# Replacements in a nanobody against a Nitrospirota response regulator

The target was a response regulator transcription factor, or possibly one domain of it, from unclassified Nitrospirota.

Target sequence: MSQIRVLLVDDSDMFLKVEERWLSKDPRVQIVGRTDSGQKAVEHVTRLSPDLVLMDVTIADMDGLETARKIKAKPGAPRIVLVTIETDASLRTEAYAIKVDGFLAKAQMSTDLLPLIQRLFPDS

Starting nanobody (both chains numbered sequentially, without antibody numbering): QVQLQESGGGLVQAGGSLRLSCAASGQTSGISAMGWFRQAPGKEREFVALILIPSGTAYYADSVQGRFTISRDNAETTVYLQMNSLKPEDTAVYYCAAKLLRTNRRSSRNEYWGQGTQVTVSS

Co-folded model of the target and the binder:
């Protein structure tokens, strides 16, 4: 039974498939949307009311941090986890400053994604 | 600009093996990931495997897990797909893809694709 509604924001078909594969291992997860656009991500949050947004930092039309900031500015904002290949320390500092709920390295998807979801959503 | 050239496709009997190669050329220093997709006649293109270039971490579709292995050369400009225990269901055109690391967070899309190589598995 799905209890965690997830929006995926990534402009890479390769990484979207990896995210979908690992999310499918948690039966509580329902993927409610996918987009390669930060602007559409902001619109989708309003329309779909996801519980969680998994968002690449570098998406085609808008900075993922700026997208996260816009989403978090609204009442009732979803949890946001930023996903990245980059390991830049200044990026982590910015992410924490806008109070995202998590930060996930793409190299650690197989080990870290589901534990992070369990931490953010501990009860069914 | 990045160009991708697949090779190694062909005809093989079920249970056999093939090794696909994808050579990247051009401005390859920023490649962060490479991977393989496949498309069978009348079907949508599906994910097969992905390798992260800096770490070497690999991900696979459920349908190929345990049978296929993605790897890279030392220069990290060529990736390979070792396909073992091939089945007729693996018959498809196999496409290589590469993702470049953006130099800033507002860069346009940086995903490049090869022309494809045919793999045919006879029963």
């Amino acid at each position: 039974m799905s209890q965690i509604r997830v929006l995926l924001v990534d402009d890479s078909d390769m990484f979207l498939k990896v995210e979908e594969r690992w999310l499918s291992k948690d039966p509580r997860v329902q993927i409610v949307g996918r987009t390669d656009s930060g602007q559409k991500a902001v619109e989708h949050v309003t329309r779909l009311s996801p519980d969680l947004v998994l968002m690449d930092v570098t998406i085609a039309d808008m900075d993922g941090l700026e997208t996260a900031r816009k989403i978090k500015a609204k009442p009732g904002a979803p949890r946001i986890v930023l996903v990245t290949i980059e390991t830049d320390a200044s990026l982590r500092t910015e992410a924490y400053a806008i109070k995202v709920d998590g930060f996930l390295a793409k190299a650690q998807m197989s080990t870290d994604l589901l534990p992070l979801i369990q931490r953010l959503f501990p009860d069914s | 600009q990045v160009q991708l050239q697949e090779s190694g496709g062909g005809l093989v009997q079920a249970g056999g093996s093939l090794r696909l190669s994808c050579a990247a050329s051009g401005q390859t220093s920023g490649i962060s990931a490479m991977g393989w997709f496949r498309q069978a006649p009348g079907k949508e293109r599906e994910f097969v495997a992905l390798i992260l270039i800096p770490s070497g971490t690999a991900y696979y579709a459920d349908s190929v897990q345990g049978r296929f292995t993605i790897s890279r050369d030392n220069a990290e400009t060529t990736v390979y797909l070792q396909m073992n225990s091939l089945k007729p269901e693996d018959t498809a055109v196999y496409y290589c893809a590469a993702k470049l690391l953006r130099t800033n967070r507002r860069s346009s899309r940086n995903e490049y694709w090869g022309q494809g190589t045919q793999v045919t598995v006879s029963s």

All structures and effects were derived from computational predictions, not from measurements.

## Round 1: L52Q/Y59F

When L52Q/Y59F was introduced into the starting nanobody, predicted binding declined sharply. In CDR2, Leu52 had packed against target Phe15, Lys106 and Ala107. Binder Tyr59 had rested on target Val18, Trp22, Met109 and Ser110 and hydrogen-bonded to the backbone of Lys106, Ala107 and Met109. The variant could not be placed reliably, so the lost hydroxyl and the more polar position 52 both remained possible causes.

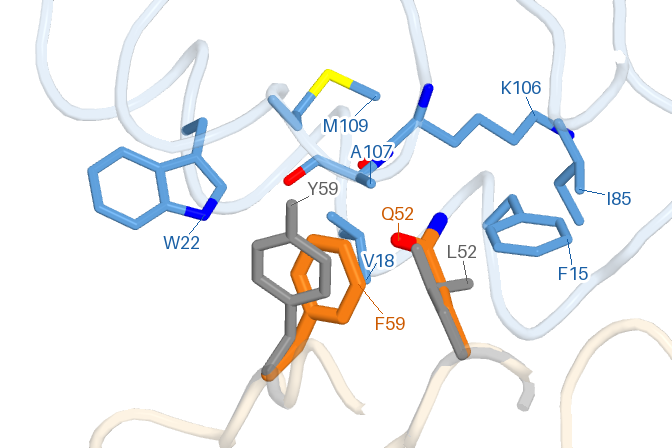
L52Q/Y59F laid onto the parent pose near target Phe15, Lys106, Ala107 and Met109, with old side chains gray, new ones orange and target residues blue. Only one of the repeated predictions is pictured each time, with dashes for its possible hydrogen bonds; only those that persist from model to model count as bonds in the text.

## Round 2: Y59R/R106H/S107K/R109M

The change Y59R/R106H/S107K/R109M left the predicted hold on the target much looser, with no dependable pose. The three CDR3 residues had made marginal contact at most. The likeliest cause was therefore binder Arg59, which put a flexible, charged side chain where a ring had met nonpolar target residues.

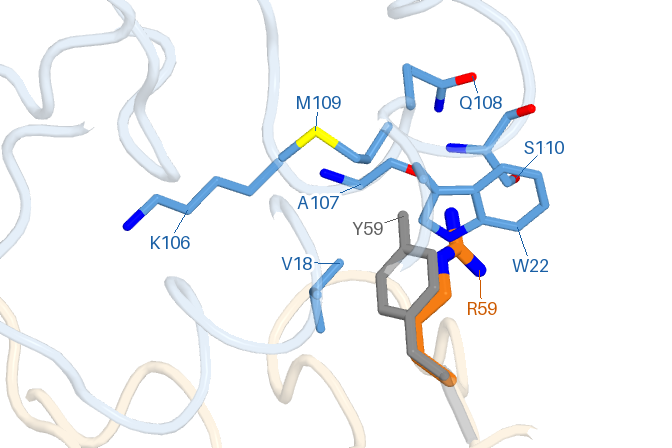
Y59R laid onto the parent pose near target Val18, Trp22 and Met109.

## Round 3: K99L/L101F/S107N/S108T

Modeling suggested that, upon K99L/L101F/S107N/S108T, the binder lost much of its affinity. Leucine could not reproduce the salt bridge from CDR3 Lys99 to target Asp11, while the other replaced residues had contributed little contact. No credible complex emerged to show which replacement mattered.

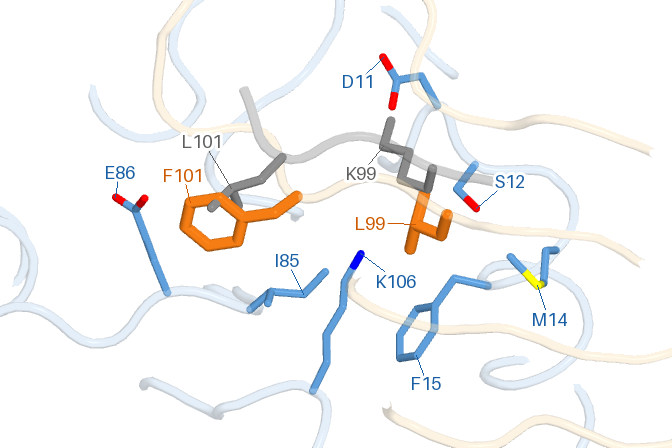
K99L/L101F near target Asp11, Ser12 and Glu86.

## Round 4: Y59V

With Y59V alone, predicted binding declined. Valine retained only the packing against target Trp22, losing the tyrosine's other packing and all its hydrogen bonds to the target backbone. A short nonpolar side chain apparently could not span this site.

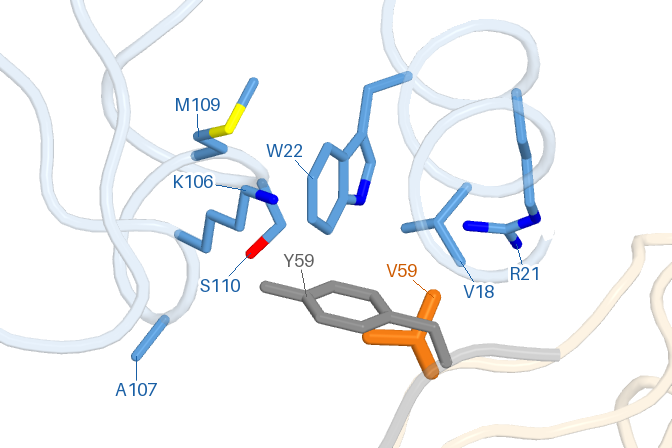
Y59V near target Trp22, Lys106, Ala107 and Met109.

## Round 5: Y59V/L101K

The pair Y59V/L101K loosened the modeled hold. Val59 again reached only target Trp22, and Lys101 gave up the leucine's faint contact with target Glu86 despite its complementary charge. Binder Trp113 gained packing on target Met14, while binder Leu52 lost target Lys106.

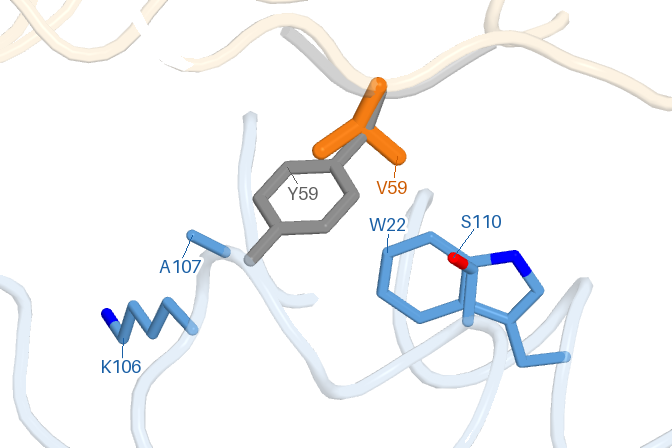
Y59V near target Trp22, Lys106 and Ala107, with the parent laid onto the new pose.

## Round 6: Y59R/S107M

Modeling suggested a large loss of affinity upon Y59R/S107M, and the binder's position was uncertain. Binder Ser107 had made no stable contact. Together with round 2, this suggested that arginine poorly replaced the tyrosine's packing and hydrogen bonding, although it was never tested alone.

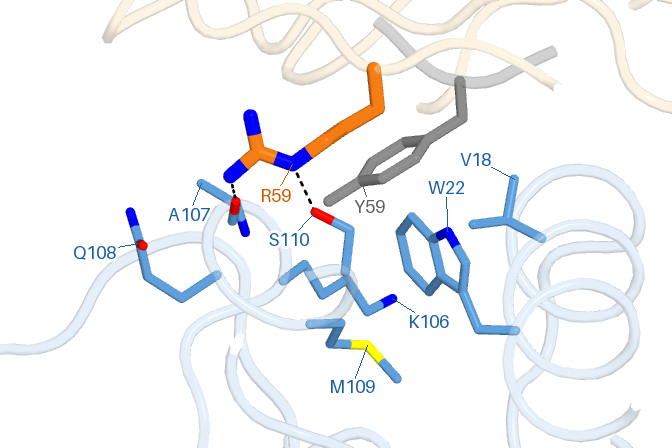
Y59R near target Val18, Trp22, Ala107 and Met109.

## Round 7: L52I

When L52I was introduced, predicted binding improved, and the variant became the parent sequence. Isoleucine packed against the same target residues as leucine: Phe15, Lys106 and Ala107. Its branching closer to the backbone may have given a better fit, but the contacts did not explain the gain.

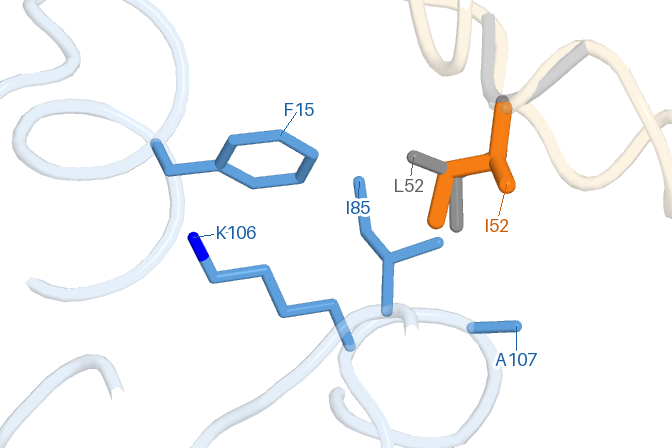
L52I near target Phe15, Lys106 and Ala107.

## Round 8: K99T

The change K99T made the predicted hold neither tighter nor looser and was not retained. Threonine gave up the salt bridge to target Asp11 but hydrogen-bonded to target Ser12. Binder Leu101 and Arg105 also lost packing. The salt bridge thus seemed dispensable, at least with a polar substitute.

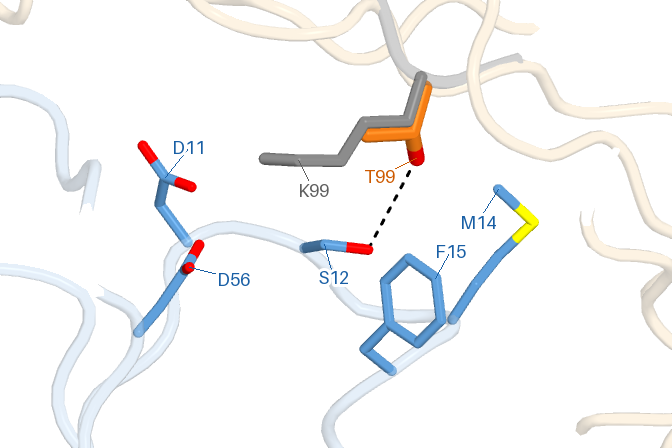
K99T near target Asp11 and Ser12.

## Round 9: S32R/G35L/L50T/R106W

Modeling suggested that, upon S32R/G35L/L50T/R106W, affinity fell steeply, and no trustworthy pose was obtained. Binder Leu50 had covered target Met14, Phe15 and Val18, a nonpolar patch probably less suited to threonine. The other replacements added bulk, notably in CDR1 beside target Ile85 and Met14. Their effects could not be separated.

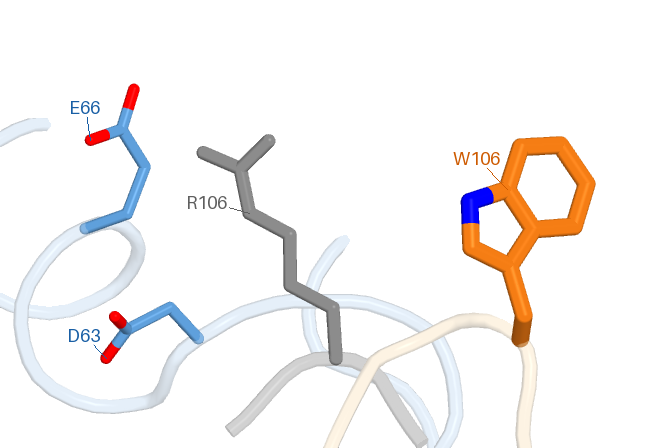
R106W laid onto the parent pose near target Asp63 and Glu66.

## Round 10: I52F/Y59F/S108R/E111D

When I52F/Y59F/S108R/E111D was introduced, predicted binding declined. Phe52 added packing on target Ile85, Asp111 kept hydrogen bonds to target Ser12 and the nearby backbone, and Arg108 found no stable partner. Phe59, lacking the hydroxyl, made no backbone hydrogen bonds and packed only on target Val18 and Ser110. Framework Tyr60 and Asp62 also lost their bonds to target Arg21. These polar losses plausibly outweighed the new packing.

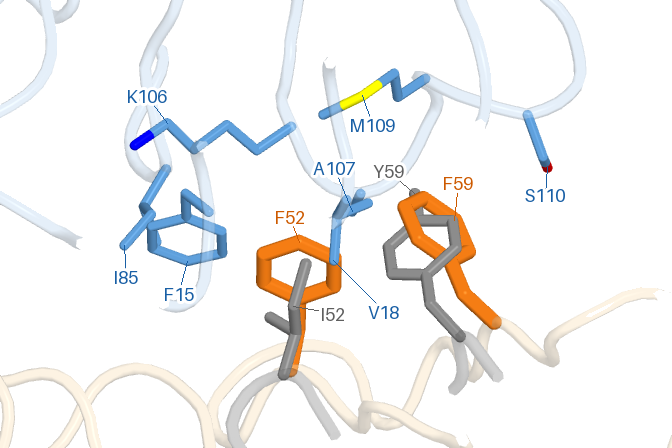
I52F/Y59F near target Phe15, Val18, Ile85 and Ala107.

## Round 11: S32Y/G35Y/L101I/E111S

The change S32Y/G35Y/L101I/E111S left a far looser predicted hold and no reliable placement. Binder Glu111 had hydrogen-bonded to target Ser12 and the Asp13 backbone, which serine may have been too short to reach. Two tyrosines replacing small CDR1 residues could equally have crowded the interface.

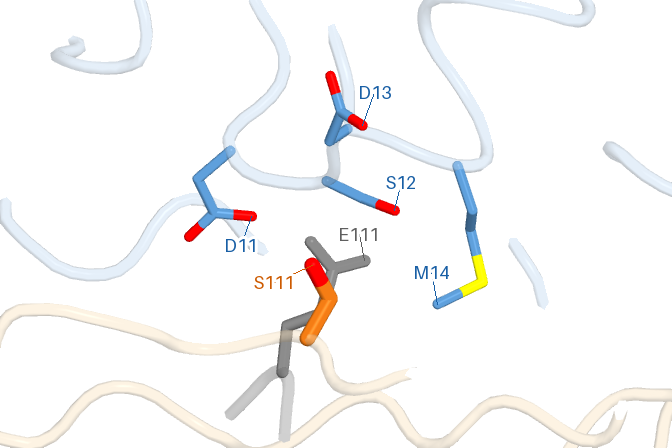
E111S near target Ser12, Asp13 and Met14.

## Round 12: R109S

Modeling suggested that the binder retained its affinity upon R109S, and the parent sequence was kept. In this parent, Arg109 had formed salt bridges with target Asp13 and Asp36 and a hydrogen bond to the Asp11 backbone. Serine packed against and hydrogen-bonded to Asp11, and binder Arg105 gained target Leu65. The salt bridges apparently offered little net advantage.

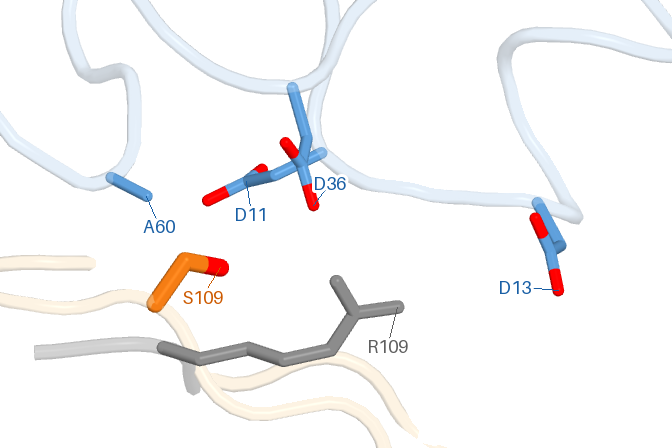
R109S near target Asp11, Asp13 and Asp36.

## Round 13: G35L/Y59M/K99N/S107A

With G35L/Y59M/K99N/S107A, predicted binding held steady, and the parent sequence again remained. The binder shifted on the target. Leu35 packed on target Met14, Asn99 hydrogen-bonded to target Ser12, and Met59 packed on target Ala107, Met109 and Ser110 without backbone hydrogen bonds. Binder Leu50 lost target Met14 and Phe15, while framework Glu46 and Phe47 gained target Arg21 and Trp22, respectively. New contacts in the altered pose may have offset the loss of the tyrosine.

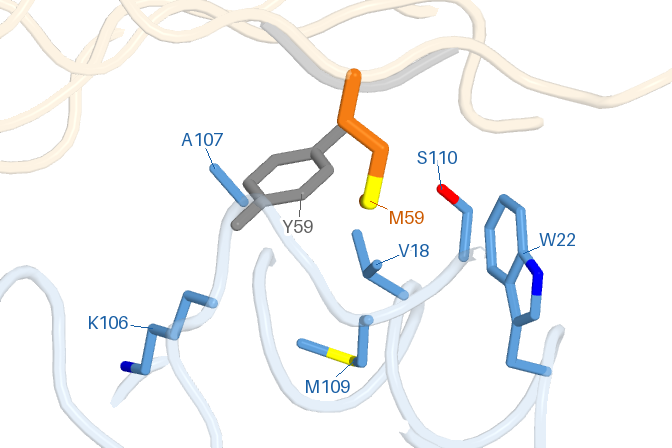
Y59M near target Ala107, Met109 and Ser110, with the parent laid onto the new pose.

## Round 14: P54K/N104S/S107D/N110S

The change P54K/N104S/S107D/N110S tightened the predicted hold, giving a new parent sequence. Binder Ser110 hydrogen-bonded to target Asp11, where asparagine had made no stable contact, and CDR2 Lys54 brought a positive charge into slight contact with target Glu86. Ser104 and Asp107 made little or no contact, and binder Leu101 and Arg105 lost packing. The new pairings with acidic residues may have helped, but neither was isolated.

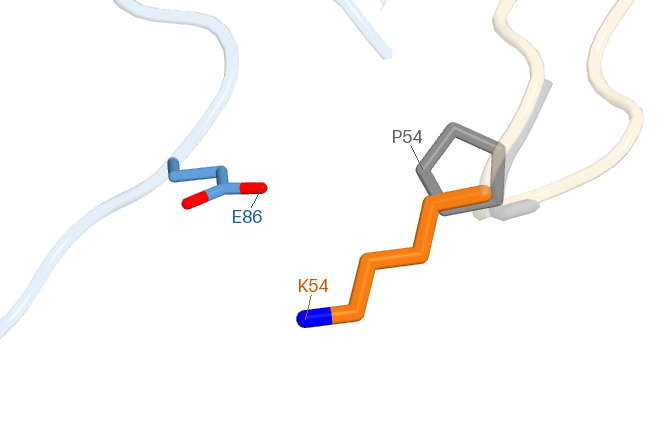
P54K near target Glu86.

## Round 15: A97V/R102Q

Modeling suggested that, upon A97V/R102Q, the binder gained affinity, and both replacements were retained. Val97 packed on target Met14 as alanine had, perhaps filling the space better. Gln102 only grazed target Thr58, giving up the arginine's salt bridge to Asp11 and packing on Thr58 and Ala60. Binder Tyr59 also lost target Trp22. The contacts did not clearly account for the gain.

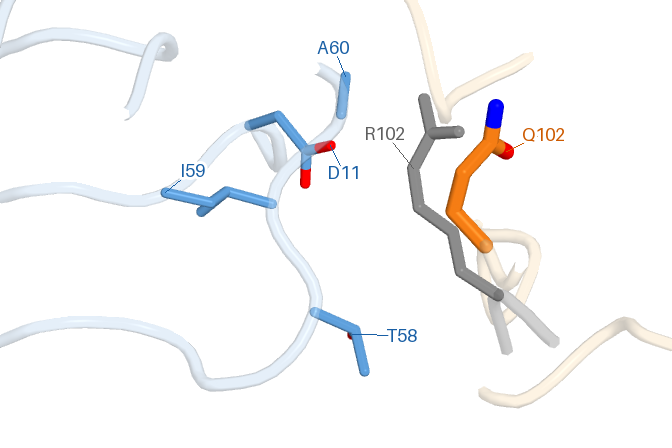
R102Q near target Asp11, Thr58 and Ala60.

## Final design and target preferences

The best design overall carried L52I/P54K/A97V/R102Q/N104S/S107D/N110S. It had a confidently modeled interface and was predicted to bind far better than the starting nanobody.

Final sequence: QVQLQESGGGLVQAGGSLRLSCAASGQTSGISAMGWFRQAPGKEREFVALIIIKSGTAYYADSVQGRFTISRDNAETTVYLQMNSLKPEDTAVYYCVAKLLQTSRRDSRSEYWGQGTQVTVSS

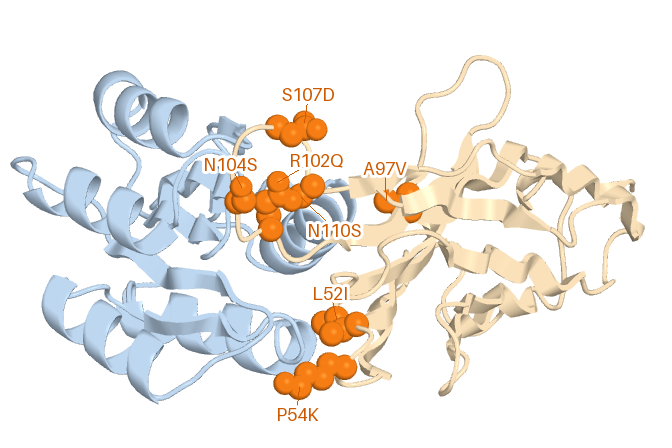
The final complex, with the target pale blue, the binder pale orange and side chains that differ from the start as orange spheres.

The predictions favored nonpolar coverage of target Met14, Phe15 and Val18, supplied by binder Ala33, Phe37, Phe47, Leu50, Ile52 and Val97. Isoleucine in place of leucine at position 52 was the only individually demonstrated gain. Tyrosine was favored at binder position 59, where it combined packing with hydrogen bonds to the backbone of target Lys106, Ala107 and Met109. Methionine there was tolerated only alongside other replacements, in a shifted pose.

Around this core, the favored design paired binder Tyr60 and Asp62 with target Arg21, and binder Lys54 formed a salt bridge with target Glu86. Target Asp11, Ser12 and Asp13 were met by polar side chains at binder positions 99, 110 and 111. Hydrogen bonding seemed to matter more there than positive charge, since salt bridges from binder positions 99, 102 and 109 could each be given up without a net predicted loss.

The predictions argued against valine at binder position 59 and, less directly, against arginine or phenylalanine there. Polar residues at binder positions 50 and 52, bulky residues at 32, leucine at 99 and serine at 111 appeared only in combinations that fared much worse, so they warranted caution without being established causes.